# A minibinder on the surface of a helix-turn-helix regulator

The surface covered by this binder spans a helix, the loop that follows it and neighbouring strands in a helix-turn-helix transcriptional regulator from Actinomycetes. It is largely polar, with positively charged arginines set around smaller, uncharged residues. The binder is a helical miniprotein of 73 residues.

Target sequence: MPTQKALENTTTLSVAANEAAVMLGVSPRTLANWRTQGIGPAFVRVGQVHSRTLYRLDDLHAWLDANRVETADSKAVAR

Starting binder: SFAYAEYELRQKGFSDEQIRKIIFLAEDSRGLMDAKEFAENIRKMPLFAKYSIDALQRAFEIVVEEARAAAQQ

Here is the predicted structure of the unmutated complex.
Amino acid sequence: MPTQKALENTTTLSVAANEAAVMLGVSPRTLANWRTQGIGPAFVRVGQVHSRTLYRLDDLHAWLDANRVETADSKAVAR
Amino acid sequence: SFAYAEYELRQKGFSDEQIRKIIFLAEDSRGLMDAKEFAENIRKMPLFAKYSIDALQRAFEIVVEEARAAAQQ
């Protein structure tokens, strides 16, 4: 049976900051500290008064990809 | 909605890019950190590294006060 990745992508685009923190394994406070330090995943601000911070799933994945640490097995030929 | 903060921050010498980021981050951070924490965090960005903690604290306070006033309407 074929998998429809495009349908999955159109289902969920972003998550709220608290949910993003859970997904990343950090506290919401840690994630807020990253935002104000200019580090961590890219985020989106939505609204004018009492604006909300959203994280696009694509941006969480990209940040995780960028912070991937290779190991000896992933980098080196055993020689 | 942040016209006052934009004007005040421009008068204090912040650029349009700096003002936009201060407004975004201060609004996002209120209720999660105080002005001193905000200033210490944002100063770690190269864009804000030249500013004193006091200047960045005041910038945070200006935005948060305007946001509070707007929410009470």
């Amino acid at each position: 049976m074929p998998t429809q990745k495009a349908l999955e992508n159109t289902t969920t685009l972003s998550v709220a900051a608290n949910e993003a923190a859970v997904m990343l394994g950090v506290s919401p406070r840690t994630l807020a500290n990253w935002r104000t330090q200019g580090i961590g995943p890219a985020f989106v601000r939505v609204g004018q008064v009492h604006s909300r911070t959203l994280y696009r799933l694509d941006d969480l994945h990209a940040w995780l990809d960028a912070n991937r640490v290779e190991t000896a097995d992933s980098k080196a030929v055993a020689r | 909605s942040f016209a006052y903060a934009e004007y005040e921050l421009r008068q204090k010498g912040f650029s349009d890019e700096q003002i936009r980021k201060i407004i975004f981050l201060a609004e996002d951070s209120r209720g999660l950190m105080d002005a001193k924490e905000f200033a210490e965090n944002i100063r770690k960005m190269p864009l804000f590294a030249k500013y004193s903690i006091d200047a960045l604290q005041r910038a945070f306070e200006i935005v948060v006060e305007e946001a509070r006033a707007a929410a009470q309407q």

All structures and binding outcomes described here come from computation, not from experiment.

In the starting model, the binder's second helix places Phe24 against target Arg45 and Leu25 against target Arg35 and Thr36, while its Asp28 pairs with target Arg35 and hydrogen-bonds to target Thr53. The binder's third helix and flanking loops cover the target from Arg29 to Gly38. Each step makes one swap in the reference, meaning the best design so far.

## The loops flanking the third helix

Step 1 swaps binder Gly31 to Asp, and the predicted hold on the target is stronger. Neither residue keeps a steady contact with the target, so the contacts do not explain the gain. An effect on loop shape or a general attraction to the positive surface is possible. Asp31 is carried forward.

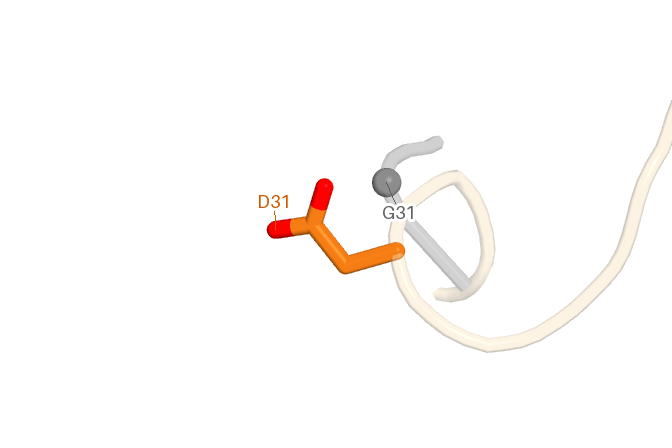
Binder Gly31 to Asp, with the old residue in gray and the new in orange; target residues, blue in close-ups, are too distant to be drawn here. In every panel, a dashed line is a polar contact in that particular model; the text counts only contacts that most of the models share.

Introduced into the binder in step 2, Met33 to Phe gives a lower predicted affinity. Methionine lies against target Ala32, Asn33 and Thr36, and the ring reaches these plus target Arg29. However, binder Leu25 leaves target Arg35, and binder Asn41 trades its hydrogen bonds to target Asn33 and Thr36 for a bond to target Gln37. The rigid ring may make room for itself at its neighbours' expense. Met33 stays.

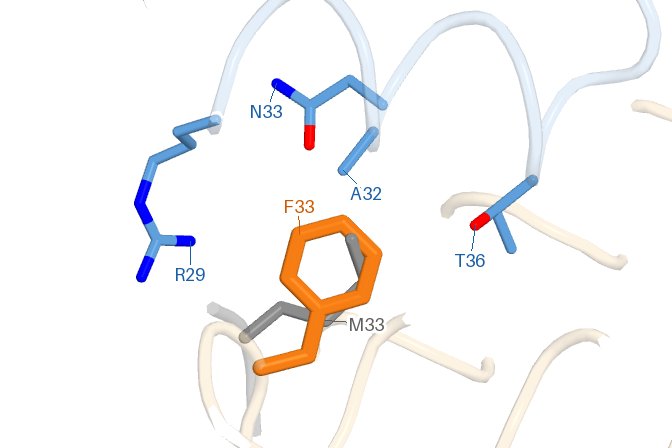
Binder Met33 to Phe, with target Arg29, Ala32, Asn33 and Thr36.

The verdict on step 3, binder Met45 to Gln, is improved binding in the model. Methionine rests on target Thr36, Gln37 and Gly38. Glutamine still covers Gln37 and Gly38 and adds a hydrogen bond to the backbone of target Thr36. Backbone carbonyls near the end of a helix often lack partners, which plausibly favors an amide here.

Nearby, binder Ile42 settles against target Thr36 as binder Met33 leaves it, binder Asn41 shifts a hydrogen bond from target Thr36 to Gln37, and binder Leu25 loses target Arg35. Gln45 joins Asp31 in the reference.

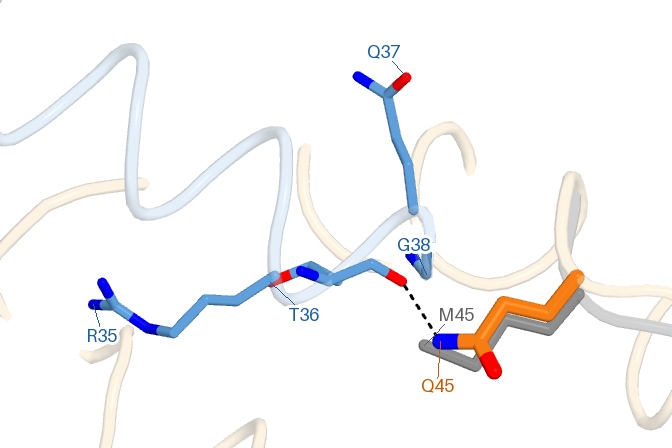
Binder Met45 to Gln, with target Arg35, Thr36, Gln37 and Gly38.

## The target's arginines and the rim of the site

In step 4, binder Asp28 to Trp is set against the reference, and its predicted binding is far inferior. Aspartate forms a salt bridge with target Arg35 and a hydrogen bond with target Thr53. The tryptophan variant cannot be placed reliably on the target, so its contacts are unknown. Losing the carboxylate and adding a bulky ring probably both hurt, and the swap is dropped.

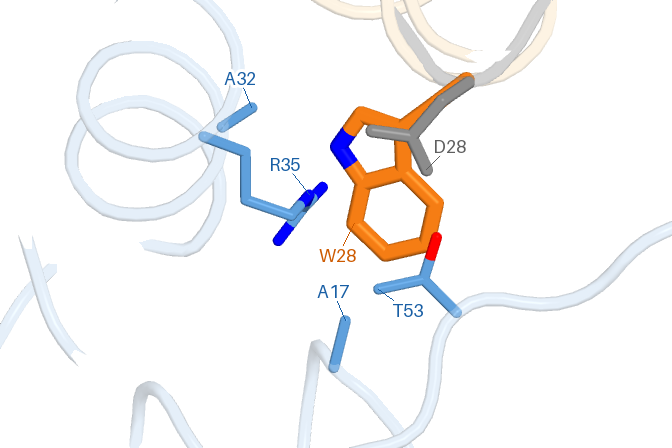
Binder Asp28 to Trp, laid onto the earlier design's pose, with target Ala17, Ala32, Arg35 and Thr53.

With binder Lys44 to Tyr in step 5, the modelled hold on the target is essentially unchanged. Both side chains lean on target Gln37, suggesting that this contact needs neither a positive charge nor a ring. The reference keeps Lys44.

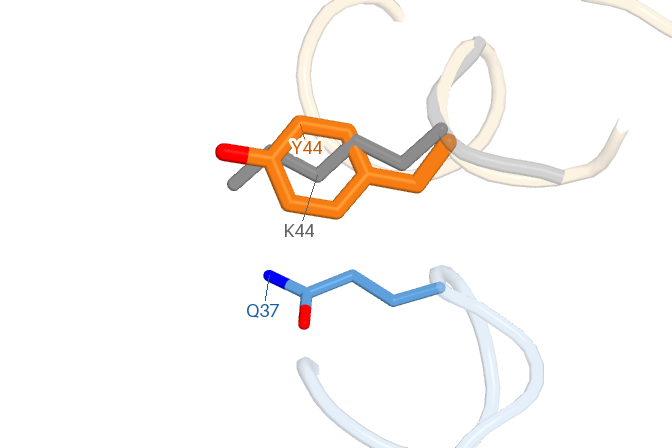
Binder Lys44 to Tyr, with target Gln37.

Step 6 introduces Phe24 to Glu into the binder, and the expected affinity is roughly conserved. Phenylalanine lies against target Phe43 and Arg45, whereas glutamate only grazes Arg45. Binder Ile42 also loses contact with target Thr36. Attraction between the acid and the arginine may offset the lost packing, although no salt bridge appears. The swap is not kept.

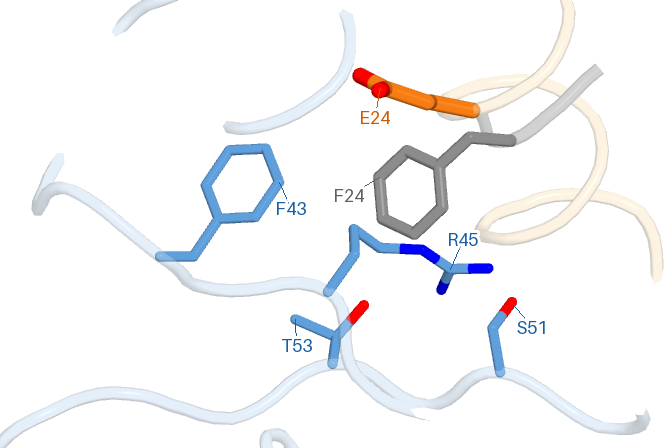
Binder Phe24 to Glu, with target Phe43, Arg45, Ser51 and Thr53.

For step 7, binder Asp28 to Ala, the result is much poorer predicted binding. Alanine cannot pair with target Arg35 and only brushes target Thr53. A new hydrogen bond from binder Ser29 to target Thr36 does not compensate. Since a small replacement fares badly just as a large one does, the carboxylate's own interactions appear to matter. Asp28 stays.

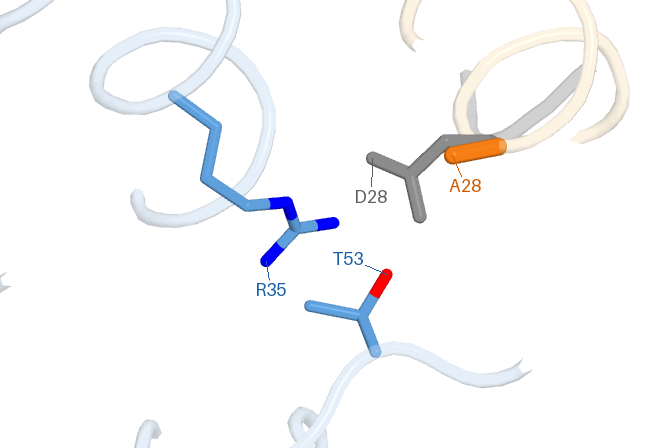
Binder Asp28 to Ala, with target Arg35 and Thr53.

Step 8 compares binder Leu32 to Asp with the reference and finds its computed binding inferior. In the reference, this loop leucine only skims target Pro28, Arg29 and Ala32. Aspartate makes a backbone hydrogen bond to target Arg29 and sits against target Ala32, so the contacts alone do not explain the loss. One possibility is the cost of partly shielding a charge from water without giving it a salt bridge. Leu32 is retained.

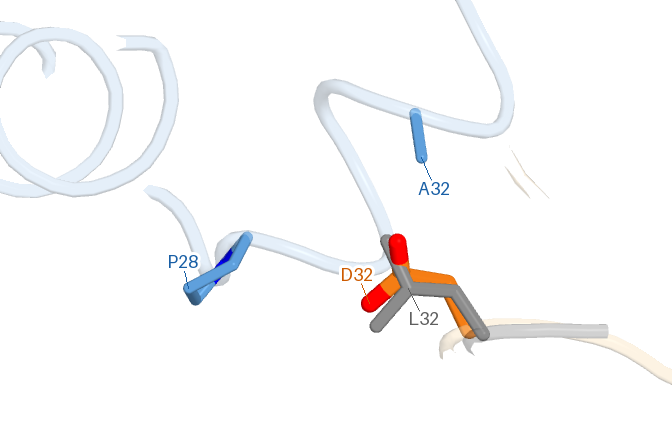
Binder Leu32 to Asp, with target Pro28 and Ala32.

In the step 9 variant, binder Arg20 to Phe, the predicted hold is about the same. The binder's arginine sits near target Arg45, a potentially repulsive pairing, while phenylalanine makes only glancing contact there. Removing the like charge brings no clear benefit, perhaps because water already screens it. Arg20 remains.

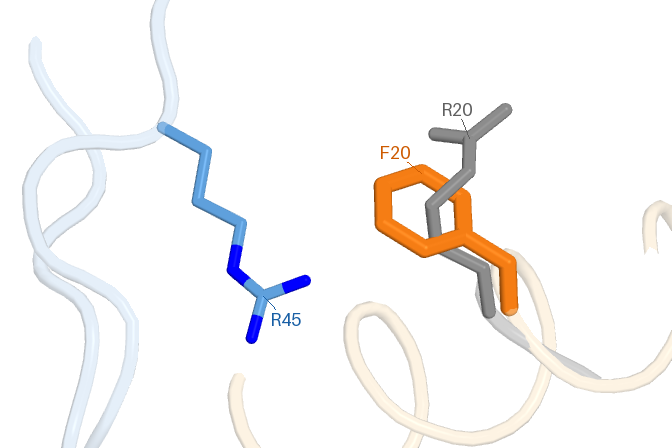
Binder Arg20 to Phe, with target Arg45.

## Along the second helix

Introduced in step 10, binder Phe24 to Met improves the predicted affinity. Methionine lies against the same target residues as the ring, Phe43 and Arg45. Its flexible, nonpolar chain may fit them more comfortably, though the unchanged partners cannot confirm this. Since glutamate roughly matches phenylalanine here, the ring itself seems to offer little advantage. Met24 enters the reference alongside Asp31 and Gln45.

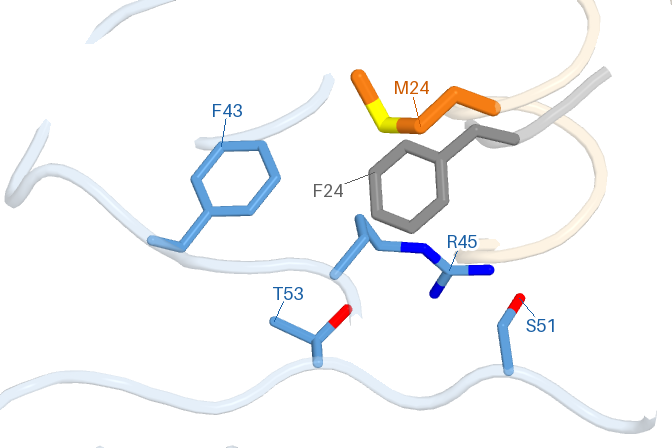
Binder Phe24 to Met, with target Phe43, Arg45, Ser51 and Thr53.

The outcome of step 11, binder Ser29 to Val, is predicted binding that is largely unaffected. Serine scarcely reaches target Thr36, while valine rests against it. Target Thr36 also gains contact with binder Met33 and a hydrogen bond with binder Asn41, and binder Asp28 moves against target Arg45. In exchange, packing is lost between binder Leu32 and target Ala32, and between binder Asn41 and target Asn33. These changes may cancel, and Ser29 stays.

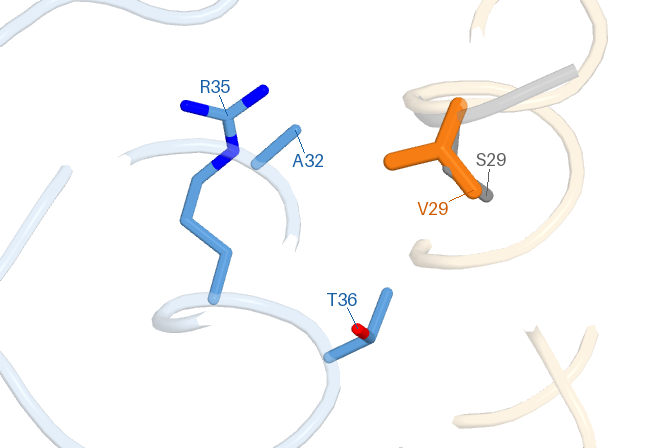
Binder Ser29 to Val, with target Ala32, Arg35 and Thr36.

Set against the reference in step 12, binder Asp28 to Glu is predicted to bind far more weakly. In the current reference, aspartate forms salt bridges with target Arg35 and Arg45 and hydrogen-bonds to target Thr53. Glutamate keeps the Arg35 bridge but merely lies against Arg45 and loses the Thr53 bond. Binder Leu32 also leaves target Ala32.

The charge is the same, so the likely cause is geometry: an extra methylene group moves the carboxylate away from the spot where it can meet all its partners. Asp28 is kept.

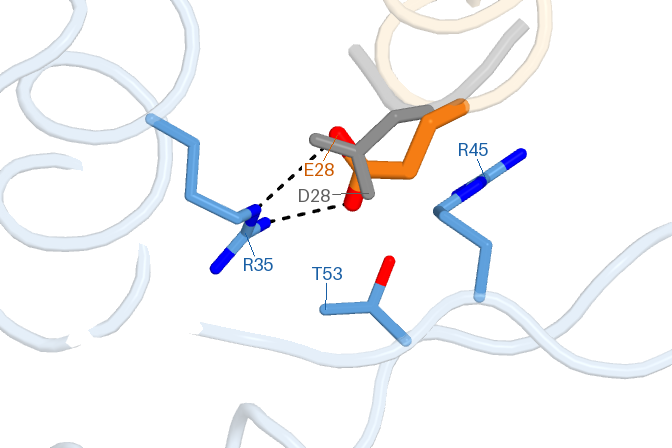
Binder Asp28 to Glu, with target Arg35, Arg45 and Thr53.

## The periphery and centre of the interface

With binder Ala55 to Ser in step 13, the computed hold is practically unchanged. This position lies in the fourth helix, and neither residue makes lasting contact with the target, which fits the neutral result. Ala55 remains.

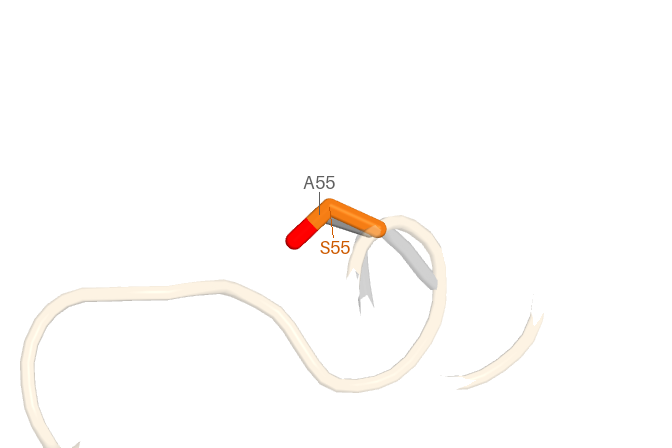
Binder Ala55 to Ser, with no target residue near enough to be drawn.

Step 14 puts Glu27 to Asp into the binder and leaves the predicted affinity about where it was. Both acids form a salt bridge with target Arg45. Unlike its neighbour at binder position 28, this position accepts either length, possibly because a flexible arginine can adjust to meet it. The reference keeps Glu27.

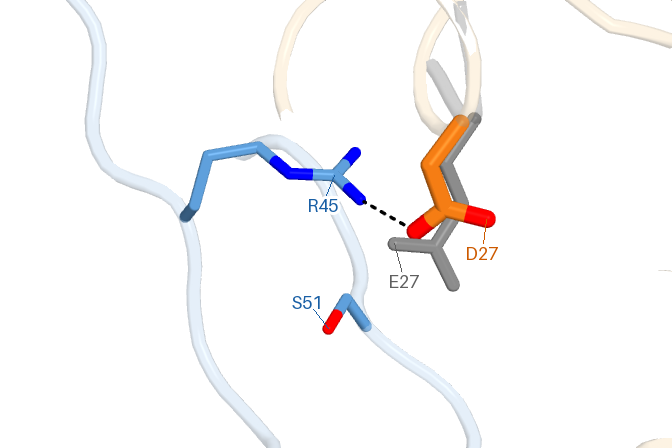
Binder Glu27 to Asp, with target Arg45 and Ser51.

The verdict on step 15, binder Met33 to Ile, is little change in modelled binding. Methionine now rests on target Ala32, whereas isoleucine rests on target Thr36. Binder Asn41 moves a hydrogen bond from target Gln37 to Thr36, so the exchange looks even. Taken with step 2, this suggests that the loop accommodates a medium-sized nonpolar chain more easily than an aromatic ring. Met33 stays.

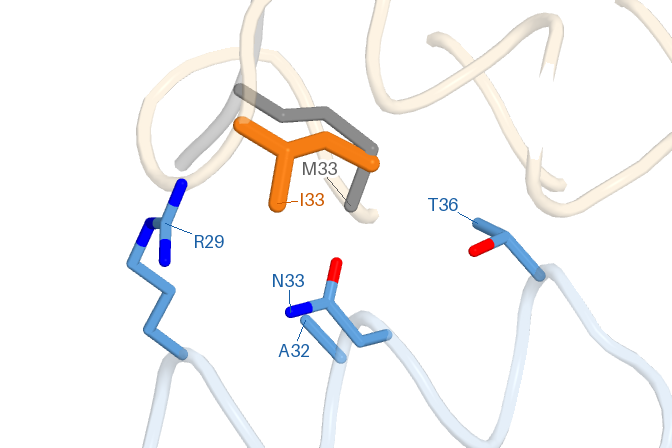
Binder Met33 to Ile, with target Arg29, Ala32, Asn33 and Thr36.

When binder Phe38 to His is compared with the reference in step 16, its predicted binding is inferior. Phenylalanine presses on target Thr36 from the third helix, but the smaller, more polar histidine hardly reaches it. Binder Leu32 also loses its packing against target Ala32. The phenyl ring probably covers the threonine better and may help support the nearby binder loop. Phe38 is retained.

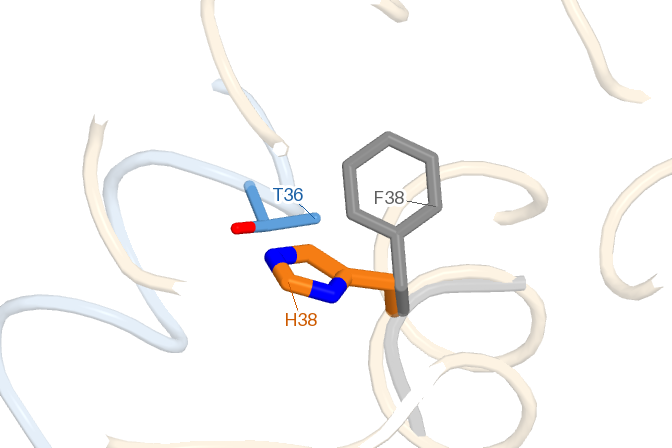
Binder Phe38 to His, with target Thr36.

Step 17 makes binder Asp28 to Trp in the reference that now carries Met24, and the predicted hold is far weaker. Aspartate engages target Arg35, Arg45 and Thr53, while the variant again yields no trustworthy bound arrangement. The change at binder position 24 evidently does not make the carboxylate dispensable, and the reference stands.

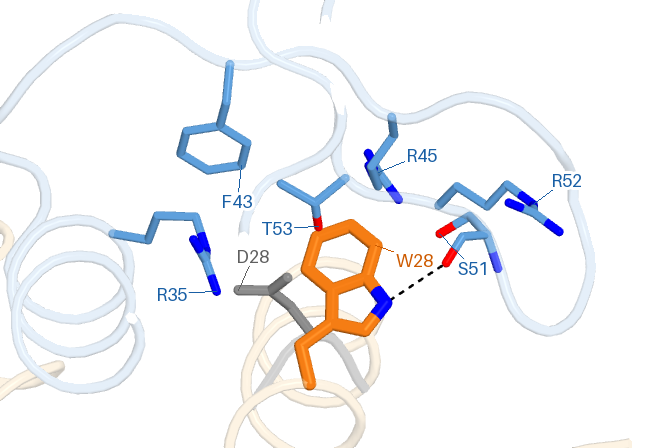
Binder Asp28 to Trp, with target Arg35, Phe43, Arg45, Ser51, Arg52 and Thr53.

## The interface as a whole

The best design overall combines Gly31 to Asp, Met45 to Gln and Phe24 to Met. Its predicted binding is far better than that of the starting binder, and its interface is modelled with confidence.

Final binder: SFAYAEYELRQKGFSDEQIRKIIMLAEDSRDLMDAKEFAENIRKQPLFAKYSIDALQRAFEIVVEEARAAAQQ

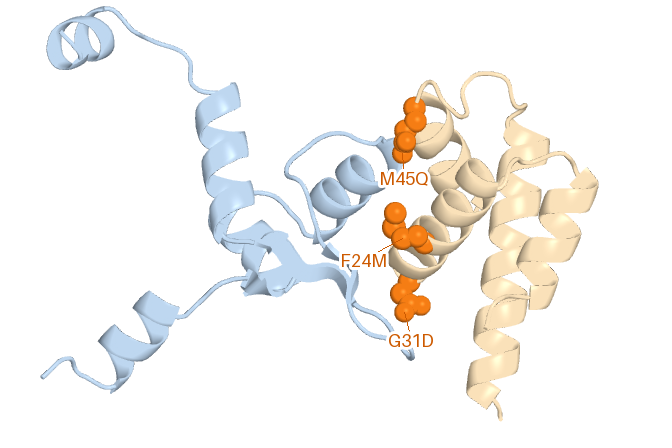
The final complex, with the target in pale blue, the binder in pale orange and the side chains that differ from the start as orange spheres.

Above all, the predictions favor an aspartate at binder position 28, where it meets target Arg35, Arg45 and Thr53. Alanine, tryptophan and even glutamate all carry large predicted penalties. Other acids accompany it: binder position 27 pairs with target Arg45 as either Glu or Asp, and binder Glu37, which is never varied, pairs with target Arg29.

Around these charges, the predictions favor methionine at binder position 24 against target Phe43 and Arg45, and phenylalanine over histidine at binder position 38 against target Thr36. Where the target helix ends, they favor glutamine at binder position 45, able to hydrogen-bond to the backbone. Binder Leu25 and Asn41 also contact that helix, but their alternatives are untested. Aspartate is preferred to glycine at binder position 31 despite having no steady target contact.

In the loop facing target Ala32, the models favor leucine over aspartate at binder position 32, and methionine or isoleucine over phenylalanine at 33. The swaps tried at binder positions 20, 29, 44 and 55 make little difference. Extra contacts alone are therefore a poor guide: the predictions favor a precisely placed carboplayer among the target's arginines, supported by well-fitted nonpolar side chains and a polar partner for the end of the target helix.